# A minibinder against bleomycin resistance protein

The surface this binder covers on the bleomycin resistance protein of Alphaproteobacteria is mostly β-strand, with aromatic and aliphatic side chains set among glutamines and a glutamate. The 80-residue minibinder lays its own strands against it.

Target sequence: MLEQICPILPSSDFARTEGFYTSIGFKTQYKQPDQYMLMNRDQVEIHFFYCPGQRPEHSDHGAYLRPVHVDVFSAEVASLNLPDKGGFPRFWPAEDKPWGMREAVIWDPDGNILRIGQDI

Starting binder: SNPNARFLLIIRVIDKDGNTEFFGFLDIPRKEADKIRDEWREVAQNSGDPELRIDVFLPELDSYGDGSTRLVFALTLRKQ

The predicted pose of the binder on its target:
Amino acid sequence: MLEQICPILPSSDFARTEGFYTSIGFKTQYKQPDQYMLMNRDQVEIHFFYCPGQRPEHSDHGAYLRPVHVDVFSAEVASLNLPDKGGFPRFWPAEDKPWGMREAVIWDPDGNILRIGQDI
Amino acid sequence: SNPNARFLLIIRVIDKDGNTEFFGFLDIPRKEADKIRDEWREVAQNSGDPELRIDVFLPELDSYGDGSTRLVFALTLRKQ
Repeated sequence: MLEQICPILPSSDFARTEGFYTSIGFKTQYKQPDQYMLMNRDQVEIHFFYCPGQRPEHSDHGAYLRPVHVDVFSAEVASLNLPDKGGFPRFWPAEDKPWGMREAVIWDPDGNILRIGQDI
Repeated sequence: SNPNARFLLIIRVIDKDGNTEFFGFLDIPRKEADKIRDEWREVAQNSGDPELRIDVFLPELDSYGDGSTRLVFALTLRKQ
């Protein structure tokens, strides 16, 4: 039986990453500057490894999150007024997709993609 | 494996009430990290708290020569 999976994502700037994830409700559990950081919200734990050469536009990292209420979470993030194009961070509010999911999308400052989905 | 590799060892201790404490050991060789992990395994085995959980994470420092880190392993120690 598998119990948990934790995304392991690059960050080139832990202060910037911490600020962003705190703004979307995560809390820092552990931080060793320029090495490793752990942040959590609810049942989700994210690990950040230091990657000073990270290029956000070339990132291949991300995770899929399953919220209890995608619209509540999406509304929280919408209050930050993040742009929907042109750079990072970036946010697409929750919308119904043709594959039967209602999904929001967040890109963090390092280009990591968080897809947040709930069954329609 | 690189015999000169250096690590950050992270120990997270969670007791039966959910109280959490972290210990970090920066810039240590693998043999030292393994020794500390084994010491914590003994702590878990000898604990009066049967629900004591000890999470161990081992990032490798500067793993590509560019200052980046990478997690080598993660494991949980519990009383058996």

All structures and outcomes here are computed, not measured, and real binding may differ. Each mutant changes the best design so far, and only improvements are carried forward.

## 1. R12Y

Is the R12Y mutant going to bind the target worse?

Prediction: Yes, far worse. Arg12, on the binder's first strand, forms a salt bridge with target Glu45. Neutral tyrosine cannot replace that charge pairing, which may explain why the mutant has no reliable placement.

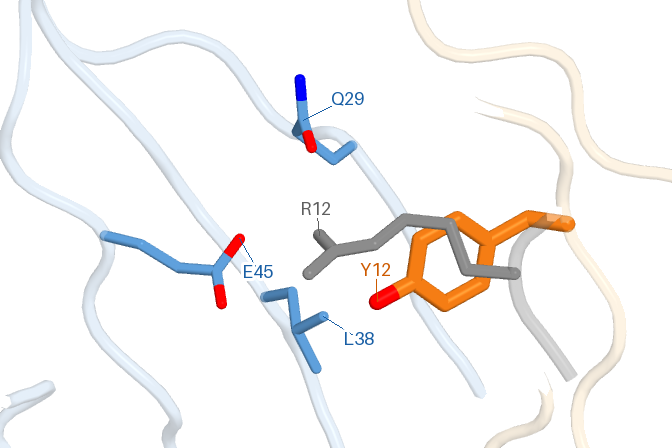
R12Y overlaid on the earlier pose, with the old side chain gray, the new one orange, and target Gln29, Leu38 and Glu45 blue. Only one of the repeated predictions is pictured each time, with dashes for its possible hydrogen bonds; a bond that most other predictions lack is treated as absent in the text.

## 2. I10V and D66L

Do I10V and D66L strengthen the binder's hold?

Prediction: No, it gets much weaker. On the first strand, Ile10 touches target Tyr30 and Tyr36, while the shorter valine reaches only Tyr30. Loop residue 66 loses a marginal contact with target Pro52, and binder Thr69 trades target Gln35 and Tyr50 for Phe49. Either change could be responsible.

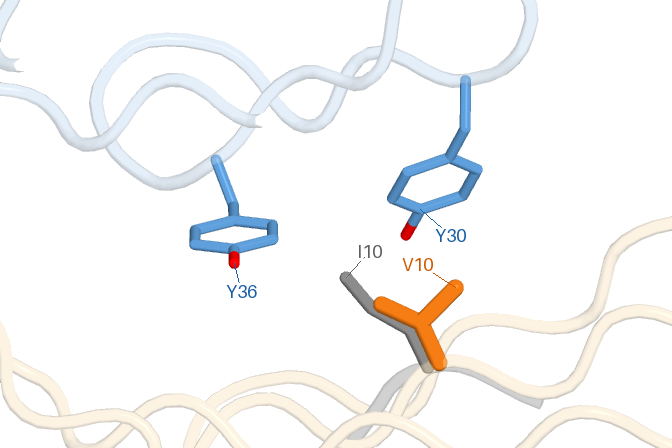
I10V beside target Tyr30 and Tyr36.

## 3. T69H and L71F

Do T69H and L71F compromise recognition of the target?

Prediction: Yes, recognition suffers. On the fourth strand, Thr69 hydrogen-bonds to the backbone of target Gln35 and Tyr50, whereas histidine only rests against target Phe49. Phenylalanine keeps Leu71's contact with target Tyr36, so position 69 seems the likelier cause.

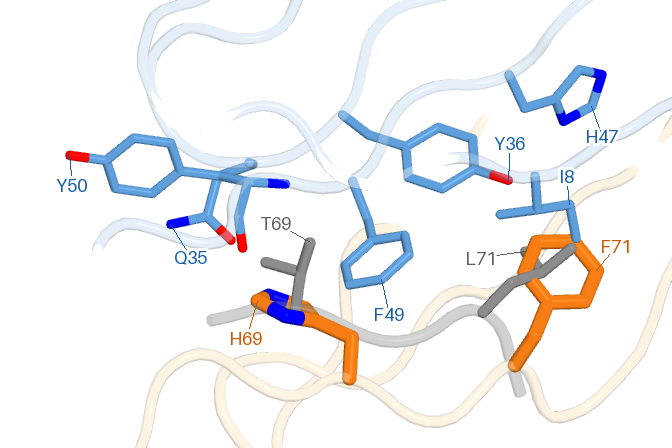
T69H and L71F near target Gln35, Tyr36, Phe49 and Tyr50.

## 4. T69Y and R70W

Which direction does binding move with T69Y and R70W?

Prediction: Downward. Tyrosine gives up Thr69's hydrogen bonds and leans on target Phe49, which Arg70 touches but tryptophan does not. Binder Leu71 also leaves target Tyr36, suggesting that the two bulky rings unsettle the fourth strand.

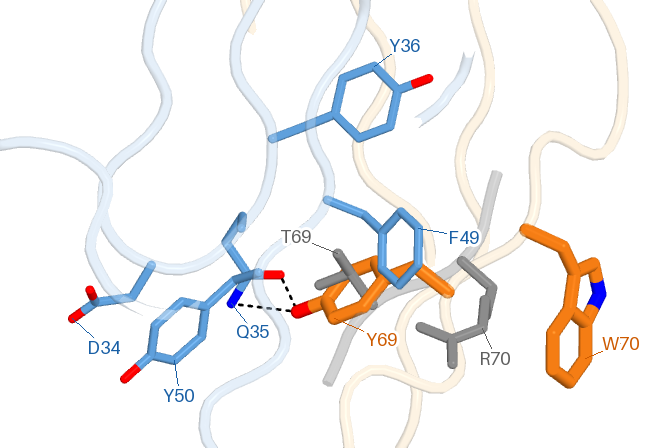
T69Y and R70W near target Gln35, Tyr36, Phe49 and Tyr50.

## 5. R12E and L61S

Will the mutant with R12E and L61S bind worse?

Prediction: Yes, much worse. No dependable bound arrangement emerges. Glutamate would put a like charge opposite target Glu45, and serine shortens a third-strand side chain that meets target Gln35. Together with R12Y, this points to a need for positive charge at position 12.

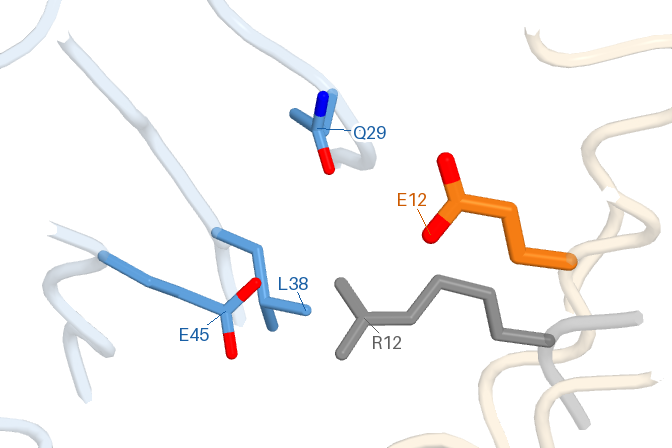
R12E overlaid on the earlier pose, near target Gln29, Leu38 and Glu45.

## 6. L26Y and L71W

Do L26Y and L71W tighten the binder's grip?

Prediction: No, it loosens greatly. On the second strand, tyrosine preserves Leu26's contacts with target Gln32 and Gln35. Tryptophan at 71 loses target Tyr36, and binder Val72 meets that ring and target Ile8 instead. The indole may be too large for leucine's place.

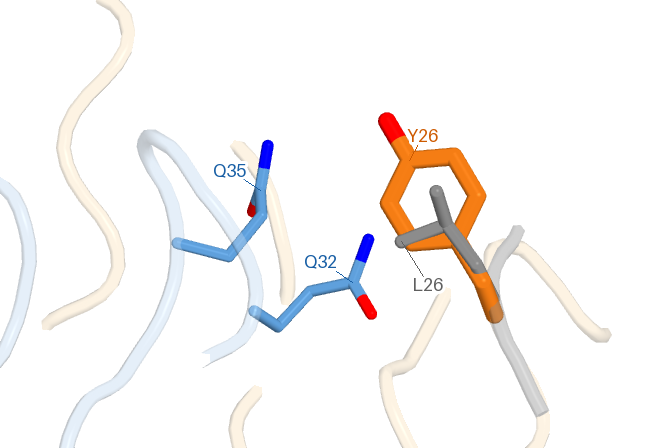
L26Y beside target Gln32 and Gln35.

## 7. I10W and L61T

Do I10W and L61T impair recognition?

Prediction: Yes, severely. The mutant cannot be placed with any certainty. Tryptophan may overfill Ile10's space against target Tyr30 and Tyr36, though threonine also offers target Gln35 less nonpolar surface than Leu61 does.

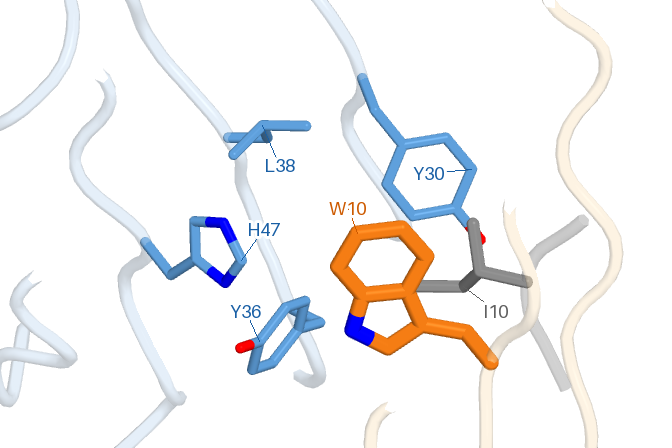
I10W among target Tyr30, Tyr36, Leu38 and His47.

## 8. K31D

Which way does binding go with K31D?

Prediction: It stays about flat. Position 31 lies in the binder's first helix, where neither lysine nor aspartate steadily touches the target. That probably explains why reversing the charge matters so little.

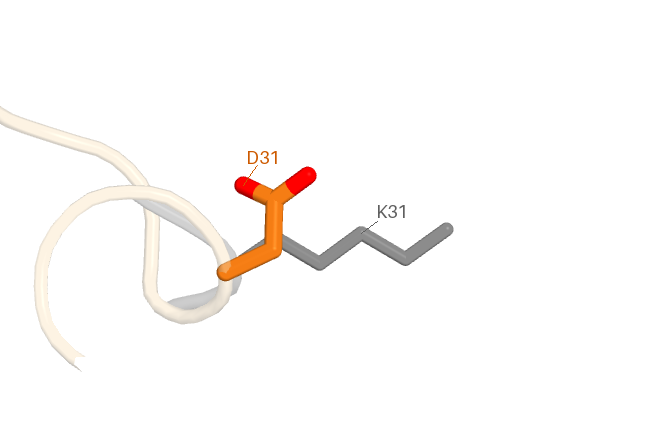
K31D, with no target residue close enough to draw.

## 9. T69S

Is the T69S mutant going to bind worse?

Prediction: No, about equally. Serine loses threonine's side-chain hydrogen bonds but still lies against target Gln35 and pairs backbone to backbone with target Tyr50. Histidine and tyrosine lose those two contacts as well, suggesting that they are the more important ones.

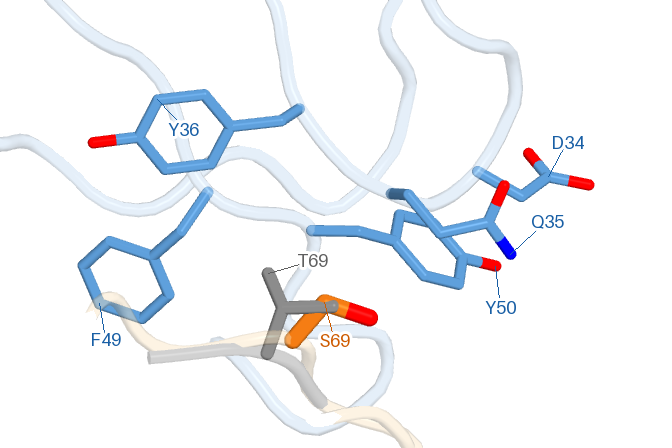
T69S near target Gln35, Phe49 and Tyr50.

## 10. G24D and S63P

Do G24D and S63P strengthen the hold on the target?

Prediction: Yes, binding strengthens, and both changes are kept. On the second strand, Gly24 only grazes target Tyr30, while aspartate lies against it and makes a hydrogen bond. Binder Ser68 also gains target Cys51. Position 63 makes no lasting contact either way, although proline might help by stiffening its loop.

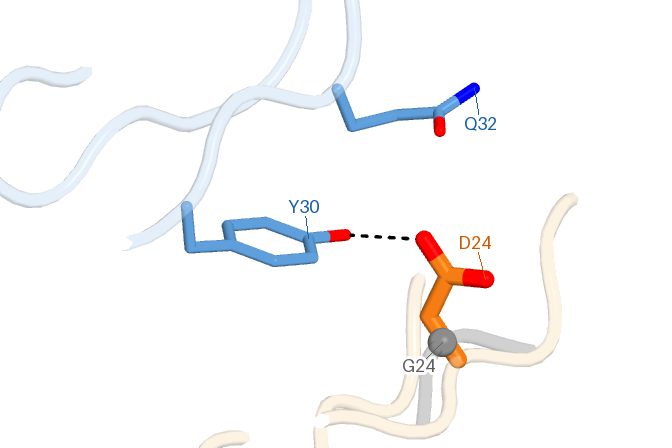
G24D beside target Tyr30 and Gln32.

## 11. D24Y and F57W

Do D24Y and F57W compromise recognition?

Prediction: Yes, badly. Tyrosine at 24 touches target Tyr30 and Gln32 but forfeits aspartate's hydrogen bond. On the third strand, tryptophan meets target Leu38 and His47 just as Phe57 does. The lost bond, crowding by the larger rings, or both could account for the drop.

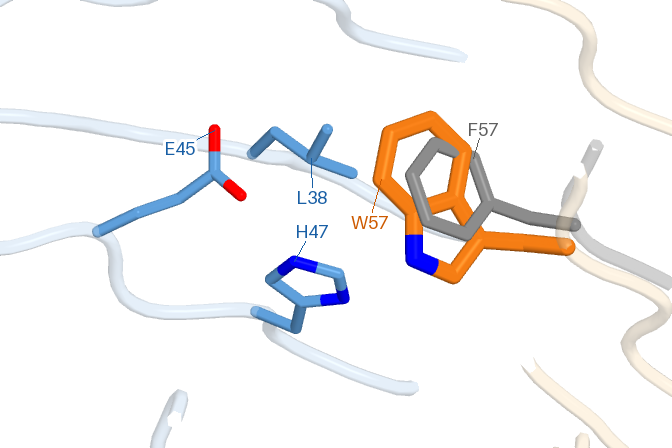
F57W near target Leu38, Glu45 and His47.

## 12. F22S and S68M

Where does binding move with F22S and S68M?

Prediction: Sharply downward. Second-strand Phe22 covers target Gln29, Tyr30 and Leu38, while serine merely brushes the first two. Methionine in the loop adds target Phe49 to its Cys51 contact, but binder Arg12, Leu26 and Arg70 lose their links to target Gln29, Gln35 and Phe49, respectively. Removing the ring plausibly leaves a gap.

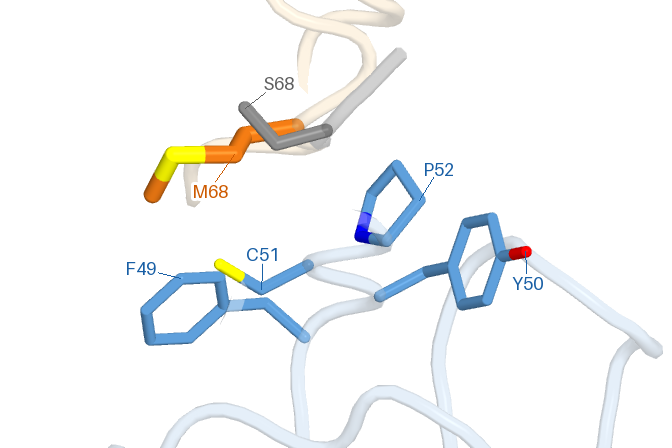
S68M near target Phe49, Tyr50, Cys51 and Pro52.

## 13. D66W and G67M

Will the mutant with D66W and G67M bind worse?

Prediction: Yes, far worse. Both loop positions go from glancing to close contact: Trp66 meets target Pro52, while Met67 reaches target Gln35, Tyr36 and Phe49 and bonds to the Tyr50 backbone. However, binder Thr69 loses its Gln35 packing and Tyr50 backbone pairing, and binder Ser68 leaves target Cys51. The new contacts may displace better ones.

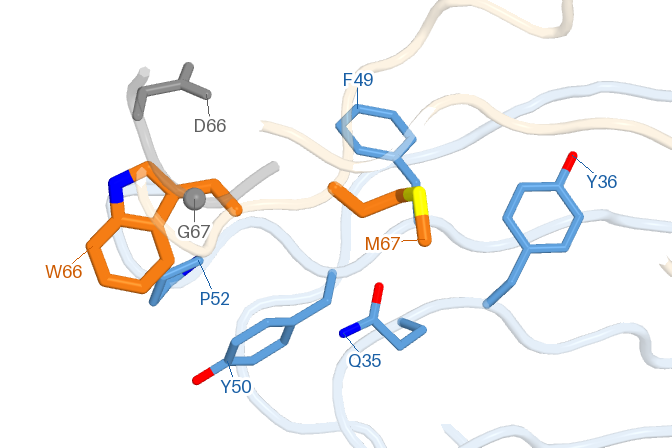
G67M and D66W near target Gln35, Tyr36, Phe49, Tyr50 and Pro52, with the old binder overlaid on the new pose.

## 14. P59V

Does P59V strengthen the binder's hold?

Prediction: Yes, binding strengthens, and the change is kept. Both residues touch target Tyr36 from the third strand. Binder Leu71 gains target Ile8, while binder Ser68 and Arg70 release target Cys51 and Phe49. The contacts alone do not explain the gain, but valine generally suits a strand better than proline.

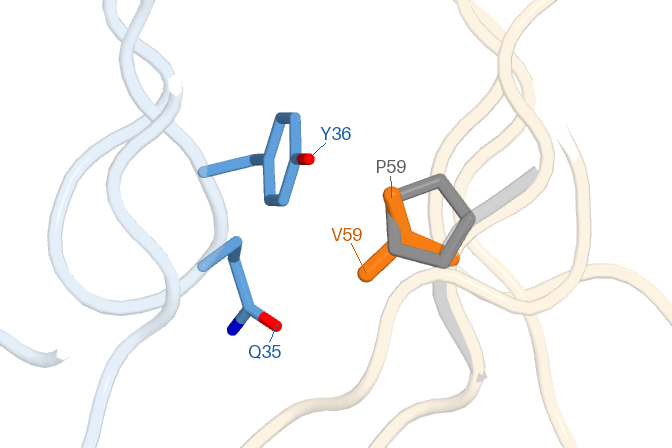
P59V beside target Gln35 and Tyr36.

## 15. L26D and Y64L

Do L26D and Y64L harm recognition?

Prediction: No, it is essentially unaffected. Aspartate replaces Leu26's packing against target Gln32 and Gln35 with hydrogen bonds, apparently an even exchange beside these polar amides. Binder Leu61 picks up Gln35, and loop position 64 stays out of steady contact.

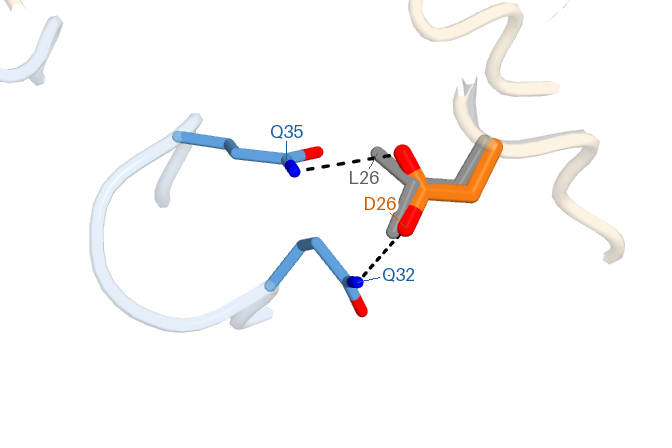
L26D beside target Gln32 and Gln35.

## 16. T20I and D62N

Which direction does binding take with T20I and D62N?

Prediction: Neither; it stays roughly level. Isoleucine on the second strand just skims target Gln29, where threonine has no stable contact. Loop position 62 engages nothing steadily before or after, so the interface hardly alters.

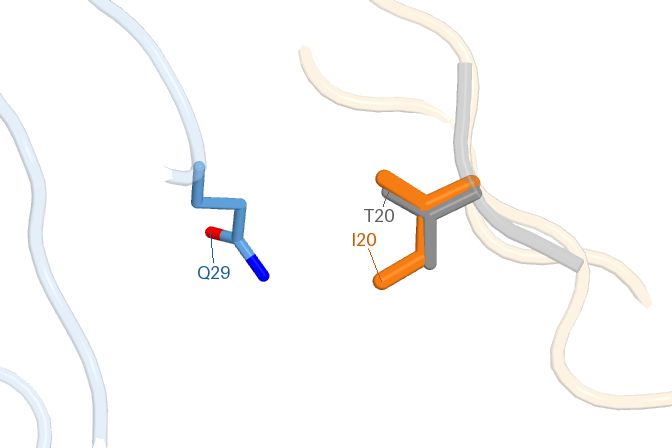
T20I beside target Gln29.

## 17. F25Y and F73R

Is the mutant with F25Y and F73R going to bind worse?

Prediction: No, better, and both changes are kept. These positions, on the second and fourth strands, make no sustained target contact before or after, so the effect is presumably indirect. Binder Arg78 gains a salt bridge with target Glu3, binder Leu61 takes over target Gln35 from Leu26, and binder Leu71 leaves target Ile8.

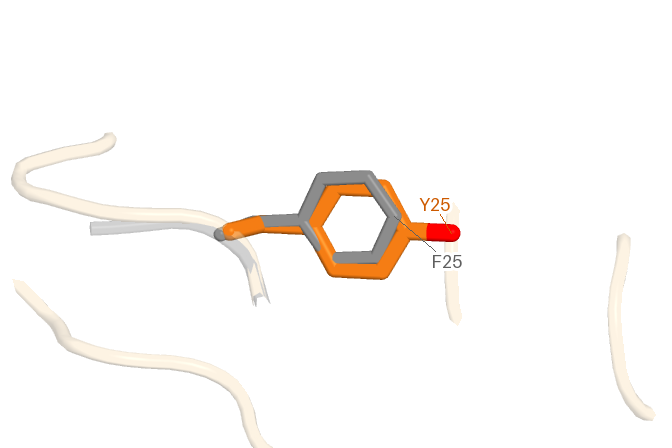
F25Y, with no target residue close enough to draw.

## The best design

The best design overall carries G24D, S63P, P59V, F25Y and F73R. It is predicted to bind far better than the start, with a confidently modelled interface.

Final sequence: SNPNARFLLIIRVIDKDGNTEFFDYLDIPRKEADKIRDEWREVAQNSGDPELRIDVFLVELDPYGDGSTRLVRALTLRKQ

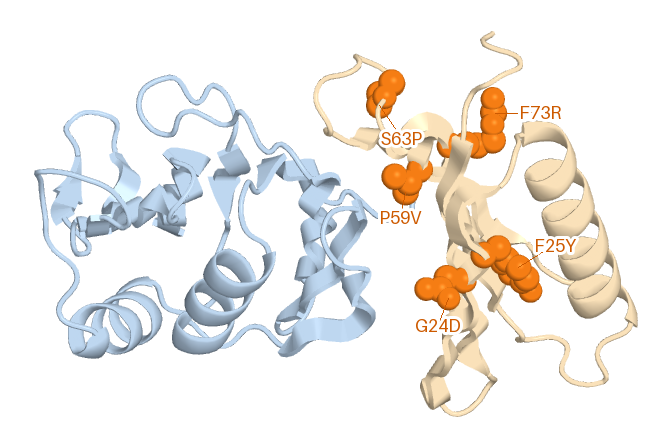
The whole final complex, with the target pale blue, the binder pale orange and side chains that differ from the start as orange spheres.

## What does this target want from a binder?

The predictions favor a closely fitted hydrophobic center: binder Ile10, Phe22, Phe57, Val59 and Leu71 against target Tyr30, Tyr36, Leu38 and His47. Around it, they favor binder Arg12 opposite target Glu45, Asp24 hydrogen-bonding to target Tyr30, and a small threonine or serine at 69 pairing with the backbone of target Tyr50. Binder Arg78 may add support through target Glu3, while position 26 appears to accept leucine or aspartate.

The predictions argue against losing the positive charge at binder position 12. They also disfavor smaller side chains at 10 and 22, tryptophan at 10, 57 or 71, and added bulk at 24 or across 66 to 70, although these warnings rest on paired changes whose separate effects are uncertain.